The target was a bacterial inosine-5'-monophosphate dehydrogenase, with the sequence: MIIGQILKSKDRGVMTARPDDSIQEIALRLASRKIGAILILGATENVVGIISERDIIRLIAEHGAAALTMLAKEGMTRDVVCCTRECTLDEIMETMTKGRFRHIPVVENGALVGIISIGDVVKHHTAEVELEVSAMRGYLATG

The starting design was a 64-residue minibinder: MSAEEILEAYRQTPKGRLLRMLQRDNRRDKIYARALRAILLGQGGPPRDVDRAALAEAARVRPP

A model of the two together, with the target as the first chain:
């Protein structure tokens, strides 16, 4: 299975924000939309960072209420590992495990086309395994 | 071999172990999501041990 197939099955657009948006605005969007992360786009619509719910909780724990007035560019993770539509699900599983990433932007020709979450990976890989087991059970039953 | 036996054998492969690690991490991230909603939207009373554990985990600085 490739990432392009997973993106095709998702019906939501990618949530994005600007470097000068406040952490409070971002946190409210994440909480109300039940989305685990938001991508920060620069002036050319390039990915310059990511902010997750975990990041916001960490900022609040470290700074208290002052975290909510910080700008996205001050709290975001800047070293963002991206993939393309042609990346395999297995490659993404390995990348998330090695780098402890929870979200990977999908970028083609410098343009953001989607985002893959750890939840997407778990869901689709589990479905692959279940289909494989079902096929093996059917084969064994005919023997 | 039953489906249960096939699944157990899969769980012991390297890829099966990676899936279990990702499943665990995904569950932990849902704790953070619930904590954020409780803080910002006031949905329900504060969960006791779970949300406090999520905040404590989020606050930890881990060395490289």
């Amino acid at each position: 299975m490739i990432i392009g197939q997973i993106l095709k099955s998702k019906d939501r657009g990618v949530m994005t924000a600007r470097p000068d948006d406040s952490i409070q605005e971002i946190a409210l969007r994440l909480a109300s939309r039940k989305i685990g992360a938001i991508l920060i786009l620069g002036a050319t619509e390039n990915v310059v960072g990511i902010i997750s719910e975990r990041d916001i909780i960490r900022l609040i724990a470290e700074h208290g209420a002052a975290a909510l007035t910080m700008l996205a560019k001050e709290g975001m993770t800047r070293d963002v590992v991206c993939c393309t539509r042609e990346c395999t699900l297995d490659e993404i599983m390995e990348t998330m495990t090695k780098g402890r990433f929870r979200h990977i932007p999908v970028v083609e020709n410098g343009a953001l086309v989607g985002i893959i979450s750890i939840g997407d990976v778990v869901k689709h890989h589990t479905a692959e395994v279940e289909l494989e087991v079902s096929a093996m059970r059917g084969y064994l039953a005919t023997g | 071999m039953s489906a249960e036996e096939i699944l157990e054998a899969y769980r012991q492969t390297p890829k099966g172990r990676l899936l279990r690690m990702l499943q665990r991490d995904n569950r932990r991230d849902k704790i953070y999501a619930r904590a954020l909603r409780a803080i910002l939207l006031g949905q329900g009373g504060p969960p006791r041990d779970v949300d406090r554990a999520a905040l404590a985990e989020a606050a930890r600085v881990r060395p490289p």

The site was largely helical. The binder's first helix lay along target residues His125 to Met136. Its second helix crossed a mostly nonpolar patch formed by the target's Met93, Thr97, Ile118 and Val122, flanked by charged Asp90 and Arg102, and continued toward Ala27 and Ile57. All structures and outcomes here were computed, and none was measured. Each trial was compared with the working design, the best sequence up to that point.

The first trial made S2D at a loop serine with no steady target contact. Predicted affinity was unaltered, and the edit was not kept. Asp2 made no steady contact either, which probably explained why the added charge mattered little.

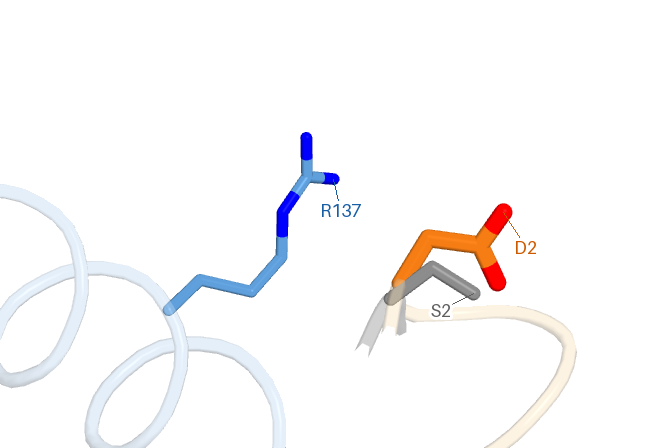
S2D is shown with target Arg137, with the old side chain in gray, the new in orange and the target in blue. These views use one predicted model apiece and draw its polar contacts as dashes; the text goes by what most predictions agree on, which may be fewer bonds.

The next trial paired K15I and L40M in the second helix. Lys15 formed a salt bridge with target Asp90 and lay against His125, while Leu40 touched target Ala27 and Leu28. The pair was expected to weaken binding and was dropped. The variant could not be placed reliably on the target. Loss of the salt bridge was a plausible cause, although the two edits were not separated.

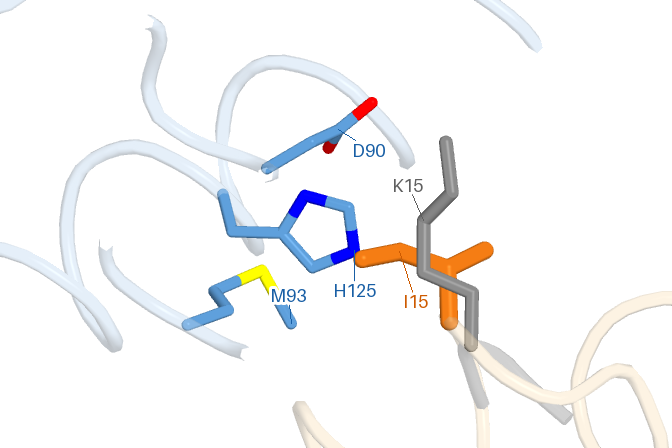
K15I is overlaid on the earlier design's pose, with target Asp90, Met93 and His125.

Q23F replaced a second-helix glutamine that rested on target Val122. The edit was computed to be unfavorable for binding and was set aside. No dependable pose emerged to explain this, though a rigid aromatic ring may have fitted poorly where a flexible polar chain had been.

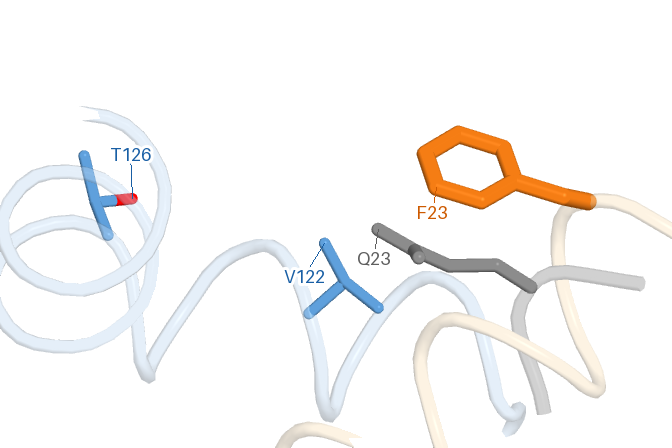
Q23F is shown with target Val122 and Thr126.

L18Y enlarged a second-helix leucine that touched target Thr97. Modelled in the complex, the variant seemed no different as a binder, so leucine stayed. Tyr18 reached target Glu94 as well as Thr97, and binder Tyr10 and Leu22 gained packing against target His125 and Met96, respectively. The wider contact brought no evident benefit.

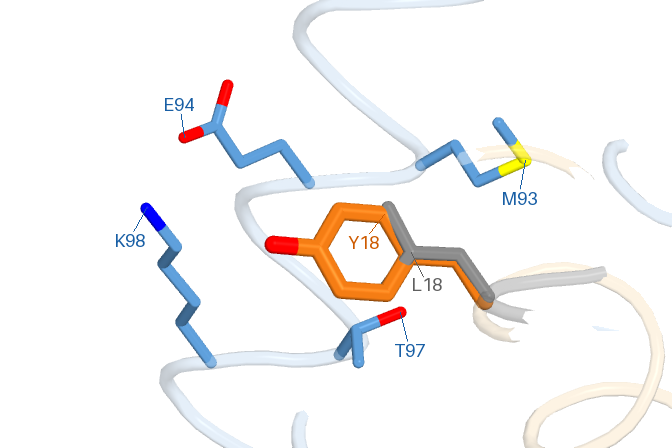
L18Y is shown with target Met93, Glu94, Thr97 and Lys98.

K15M changed only the lysine that met target Asp90 and His125. Once it was made, the predicted interaction was undermined, and lysine was retained. The variant had no reliable pose. Methionine is long and flexible like lysine but uncharged, which suggested that the charge facing target Asp90 was what mattered.

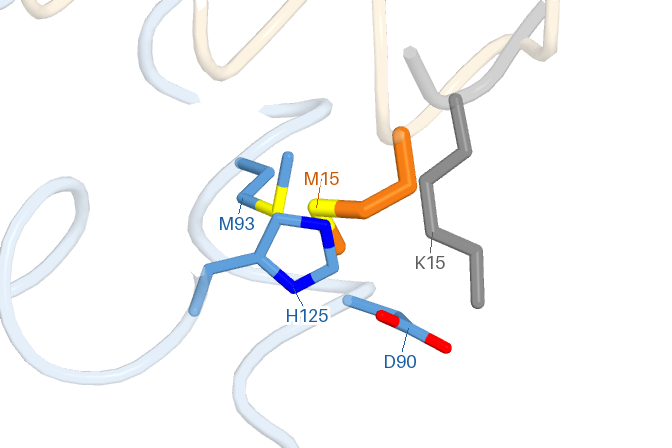
K15M is overlaid on the earlier design's pose, with target Asp90, Met93 and His125.

N26D put a charge on a second-helix residue lying against target Ile118. Computed affinity was essentially unchanged, and the working design stood. Asp26 kept the same contact, probably because aspartate and asparagine are nearly alike in shape.

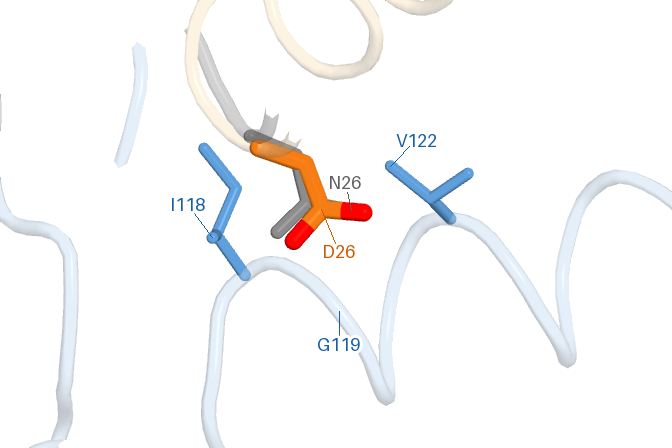
N26D is shown with target Ile118, Gly119 and Val122.

L19F altered a second-helix leucine that touched target Val122 and His125. The edit was expected to improve binding and entered the working design. Phe19 kept both neighbors and added target Met93 and Thr126, so the broad ring probably filled this patch more completely. Nearby, binder Tyr10 settled against target His125 as Lys15 left it, Asn26 reached target Val122, and Asp25 gained a backbone hydrogen bond with target Arg102.

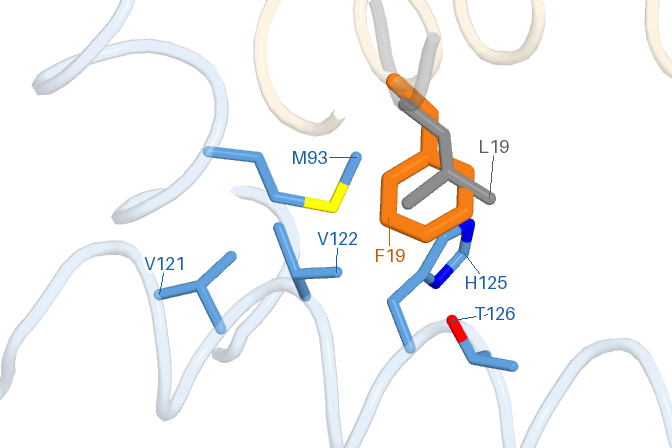
L19F is shown with target Met93, Val121, Val122, His125 and Thr126.

A3E and K15A were then tried together. Ala3, in the first helix, only grazed target Val133 and Arg137, whereas Lys15 still paired with target Asp90. The combination was predicted to be strongly unfavorable and was discarded. No trustworthy pose was obtained. Glu3 may have contributed, but every variant lacking Lys15 had fared worse, again pointing to the salt bridge.

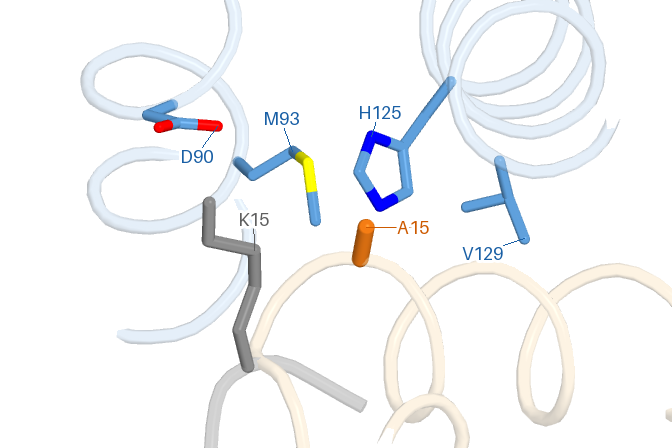
K15A is overlaid on the earlier design's pose, with target Asp90, Met93, His125 and Val129.

Another trial combined L7R and D25E. Leu7, in the first helix, touched target Val133, and Asp25, in the second, held target Arg102 through packing, a salt bridge and a backbone hydrogen bond. The modelled variant appeared to be a stronger binder, and both edits were carried forward. Arg7 formed a salt bridge with target Glu130, while Glu25 bridged to target Arg54 as well as Arg102. Binder Met1 and Leu41 also gained contact with target Leu140 and Ala31, respectively. Better pairing of charges by long side chains was a likely reason, but neither edit could be credited alone.

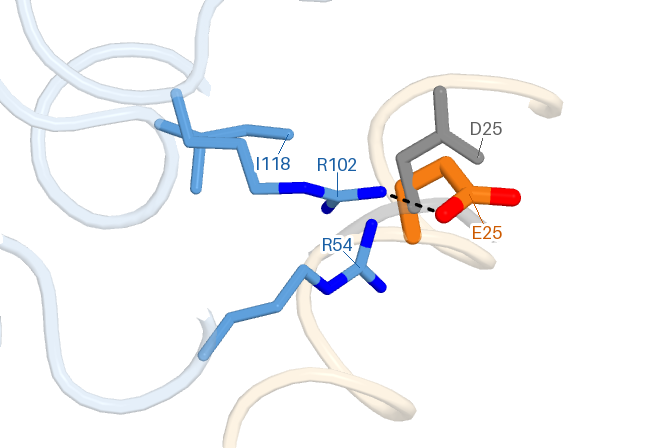
D25E is shown with target Arg54, Arg102 and Ile118.

V61K changed a binder loop residue that brushed target Glu62. With the edit made, the predicted interaction remained as in the working design, which kept valine. Lys61 merely skimmed target Arg54 and Arg100, perhaps too lightly to matter. Binder Leu36 gained target Ala27, while Leu36, Arg37 and Leu41 of the binder lost target Ala31.

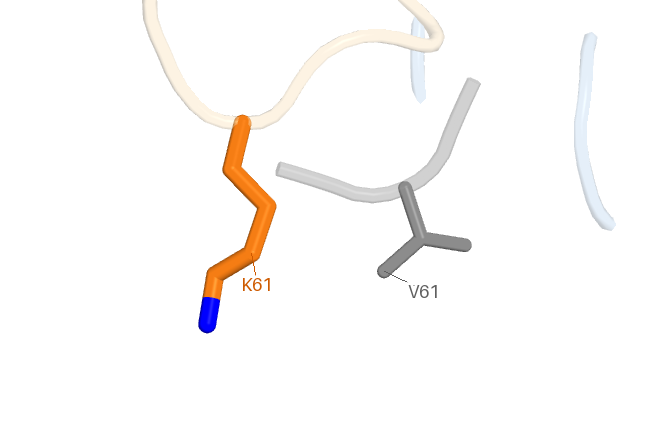
V61K is shown with the old binder overlaid on the new pose and no target residue near enough to draw.

L22W and A33N came together in the second helix. Leu22 sat against target Met93 and Ile118, and Ala33 scarcely reached target Glu53. Predicted affinity was severely compromised, and neither edit was kept. The variant lacked a reliable placement. Tryptophan may have been too bulky for the space, or asparagine may have destabilized the helix, and the trial could not distinguish the two.

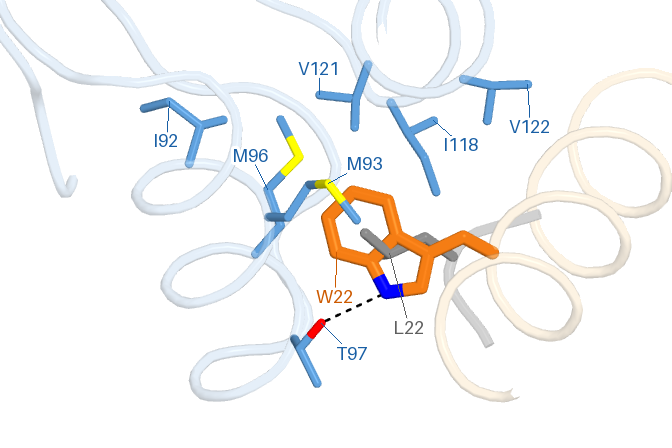
L22W is shown with target Ile92, Met93, Met96, Thr97, Ile118, Val121 and Val122.

A3S added a hydroxyl to the alanine bordering target Val133 and Arg137. It was expected to leave binding as it was and was not adopted. Ser3 formed a hydrogen bond to target Arg137, but at the rim of an interface such a bond may do little more than replace one to water.

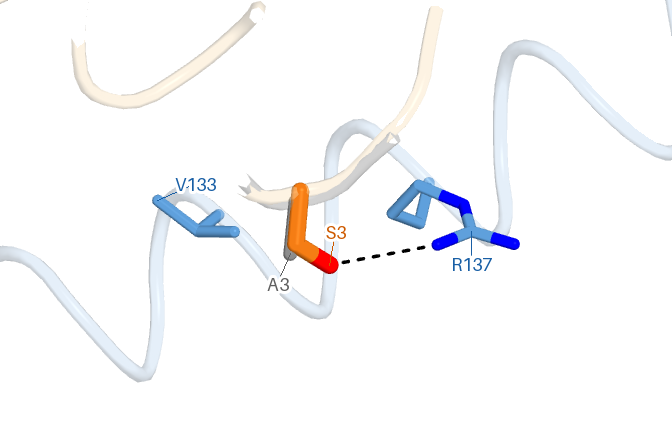
A3S is shown with target Val133 and Arg137.

N26E replaced the asparagine that now touched target Ile118 and Val122. The edit was computed to be neutral for binding, so asparagine remained. Glu26 preserved those contacts and added target Gly119. Together with N26D, this suggested that the position tolerated a negative charge but offered it no partner.

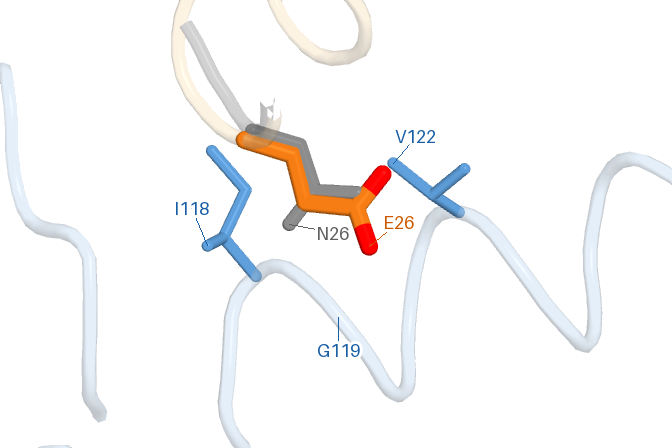
N26E is shown with target Ile118, Gly119 and Val122.

D51A trimmed a third-helix aspartate that had no steady target contact. In the modelled complex the variant seemed a far stronger binder, and it became the working design. Ala51 nestled against target Ile57, Ile60 and Ala61, while binder Ile39 and Pro47 reached target Ile60 and Ala65, respectively. Binder Leu36 exchanged target Ala31 and Ile57 for Ala27, and binder Arg37 also left Ala31. A carboxylate is costly to bury, so removing it probably let the third helix close onto this nonpolar surface.

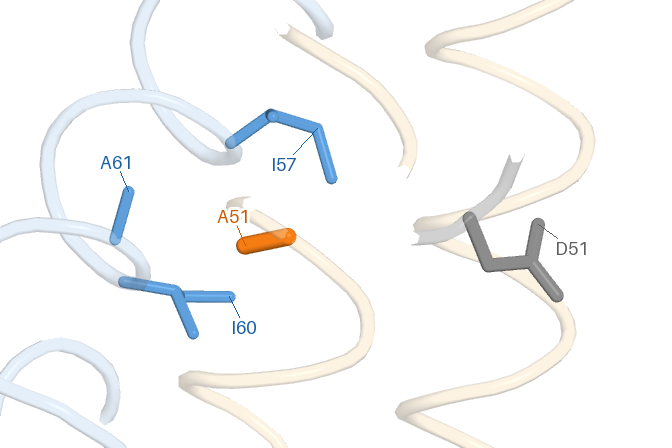
D51A is shown with target Ile57, Ile60 and Ala61, with the old binder overlaid on the new pose.

L40V shortened the leucine lying on target Ala27 and Leu28. After the edit, the predicted interaction was about as strong as before, and leucine was retained. Val40 kept both contacts and added target Ala31. Binder Leu36 gained target Leu30 and Ile57, while Pro47 lost target Ala65. Modest repacking apparently accommodated the smaller side chain.

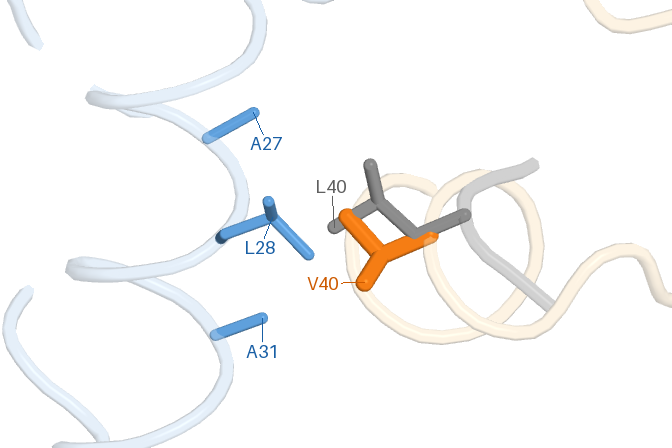
L40V is shown with target Ala27, Leu28 and Ala31.

Y10R replaced a first-helix tyrosine that hydrogen-bonded to target His125 and packed against it and Val129. Predicted affinity was unaltered, and the edit was not taken up. Arg10 instead lay against target Glu132 in a salt bridge, and binder Tyr32 lost contact with target Glu53. The new interactions may have roughly offset those given up.

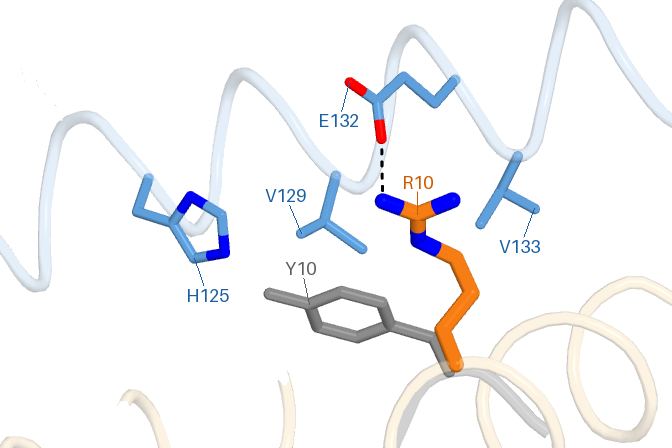
Y10R is shown with target His125, Val129, Glu132 and Val133.

The best design overall carried L7R, L19F, D25E and D51A. It had a confidently modelled interface and was predicted to bind far better than the start. Its sequence was: MSAEEIREAYRQTPKGRLFRMLQRENRRDKIYARALRAILLGQGGPPRDVARAALAEAARVRPP

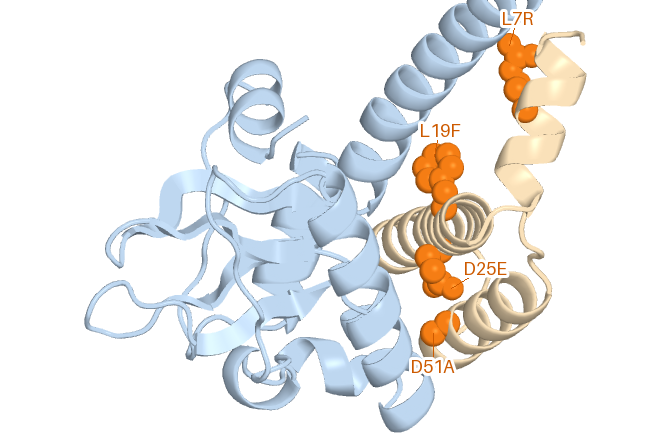
The final complex is shown with the target in pale blue, the binder in pale orange and side chains that differ from the start as orange spheres.

For this target, the predictions favored a nonpolar center on the binder's second helix, with Leu18, an aromatic Phe19 and Leu22 covering the target surface around Met93, Ile118 and Val122. Around it they favored complementary charges, most clearly Lys15 opposite target Asp90. Arg7 opposite target Glu130 and Glu25 opposite target Arg102 were supported only as a pair. A small nonpolar residue at binder position 51 suited target Ile57, Ile60 and Ala61, with binder Leu36, Ile39, Leu40 and Leu55 extending the hydrophobic contact.

The predictions argued against removing the positive charge at binder position 15, placing phenylalanine at 23, leaving aspartate at 51, or combining Trp22 with Asn33. Binder positions 2, 10, 18, 26, 40 and 61 accepted the substitutions tried, and position 3 accepted serine, but new contacts there brought no predicted gain in binding.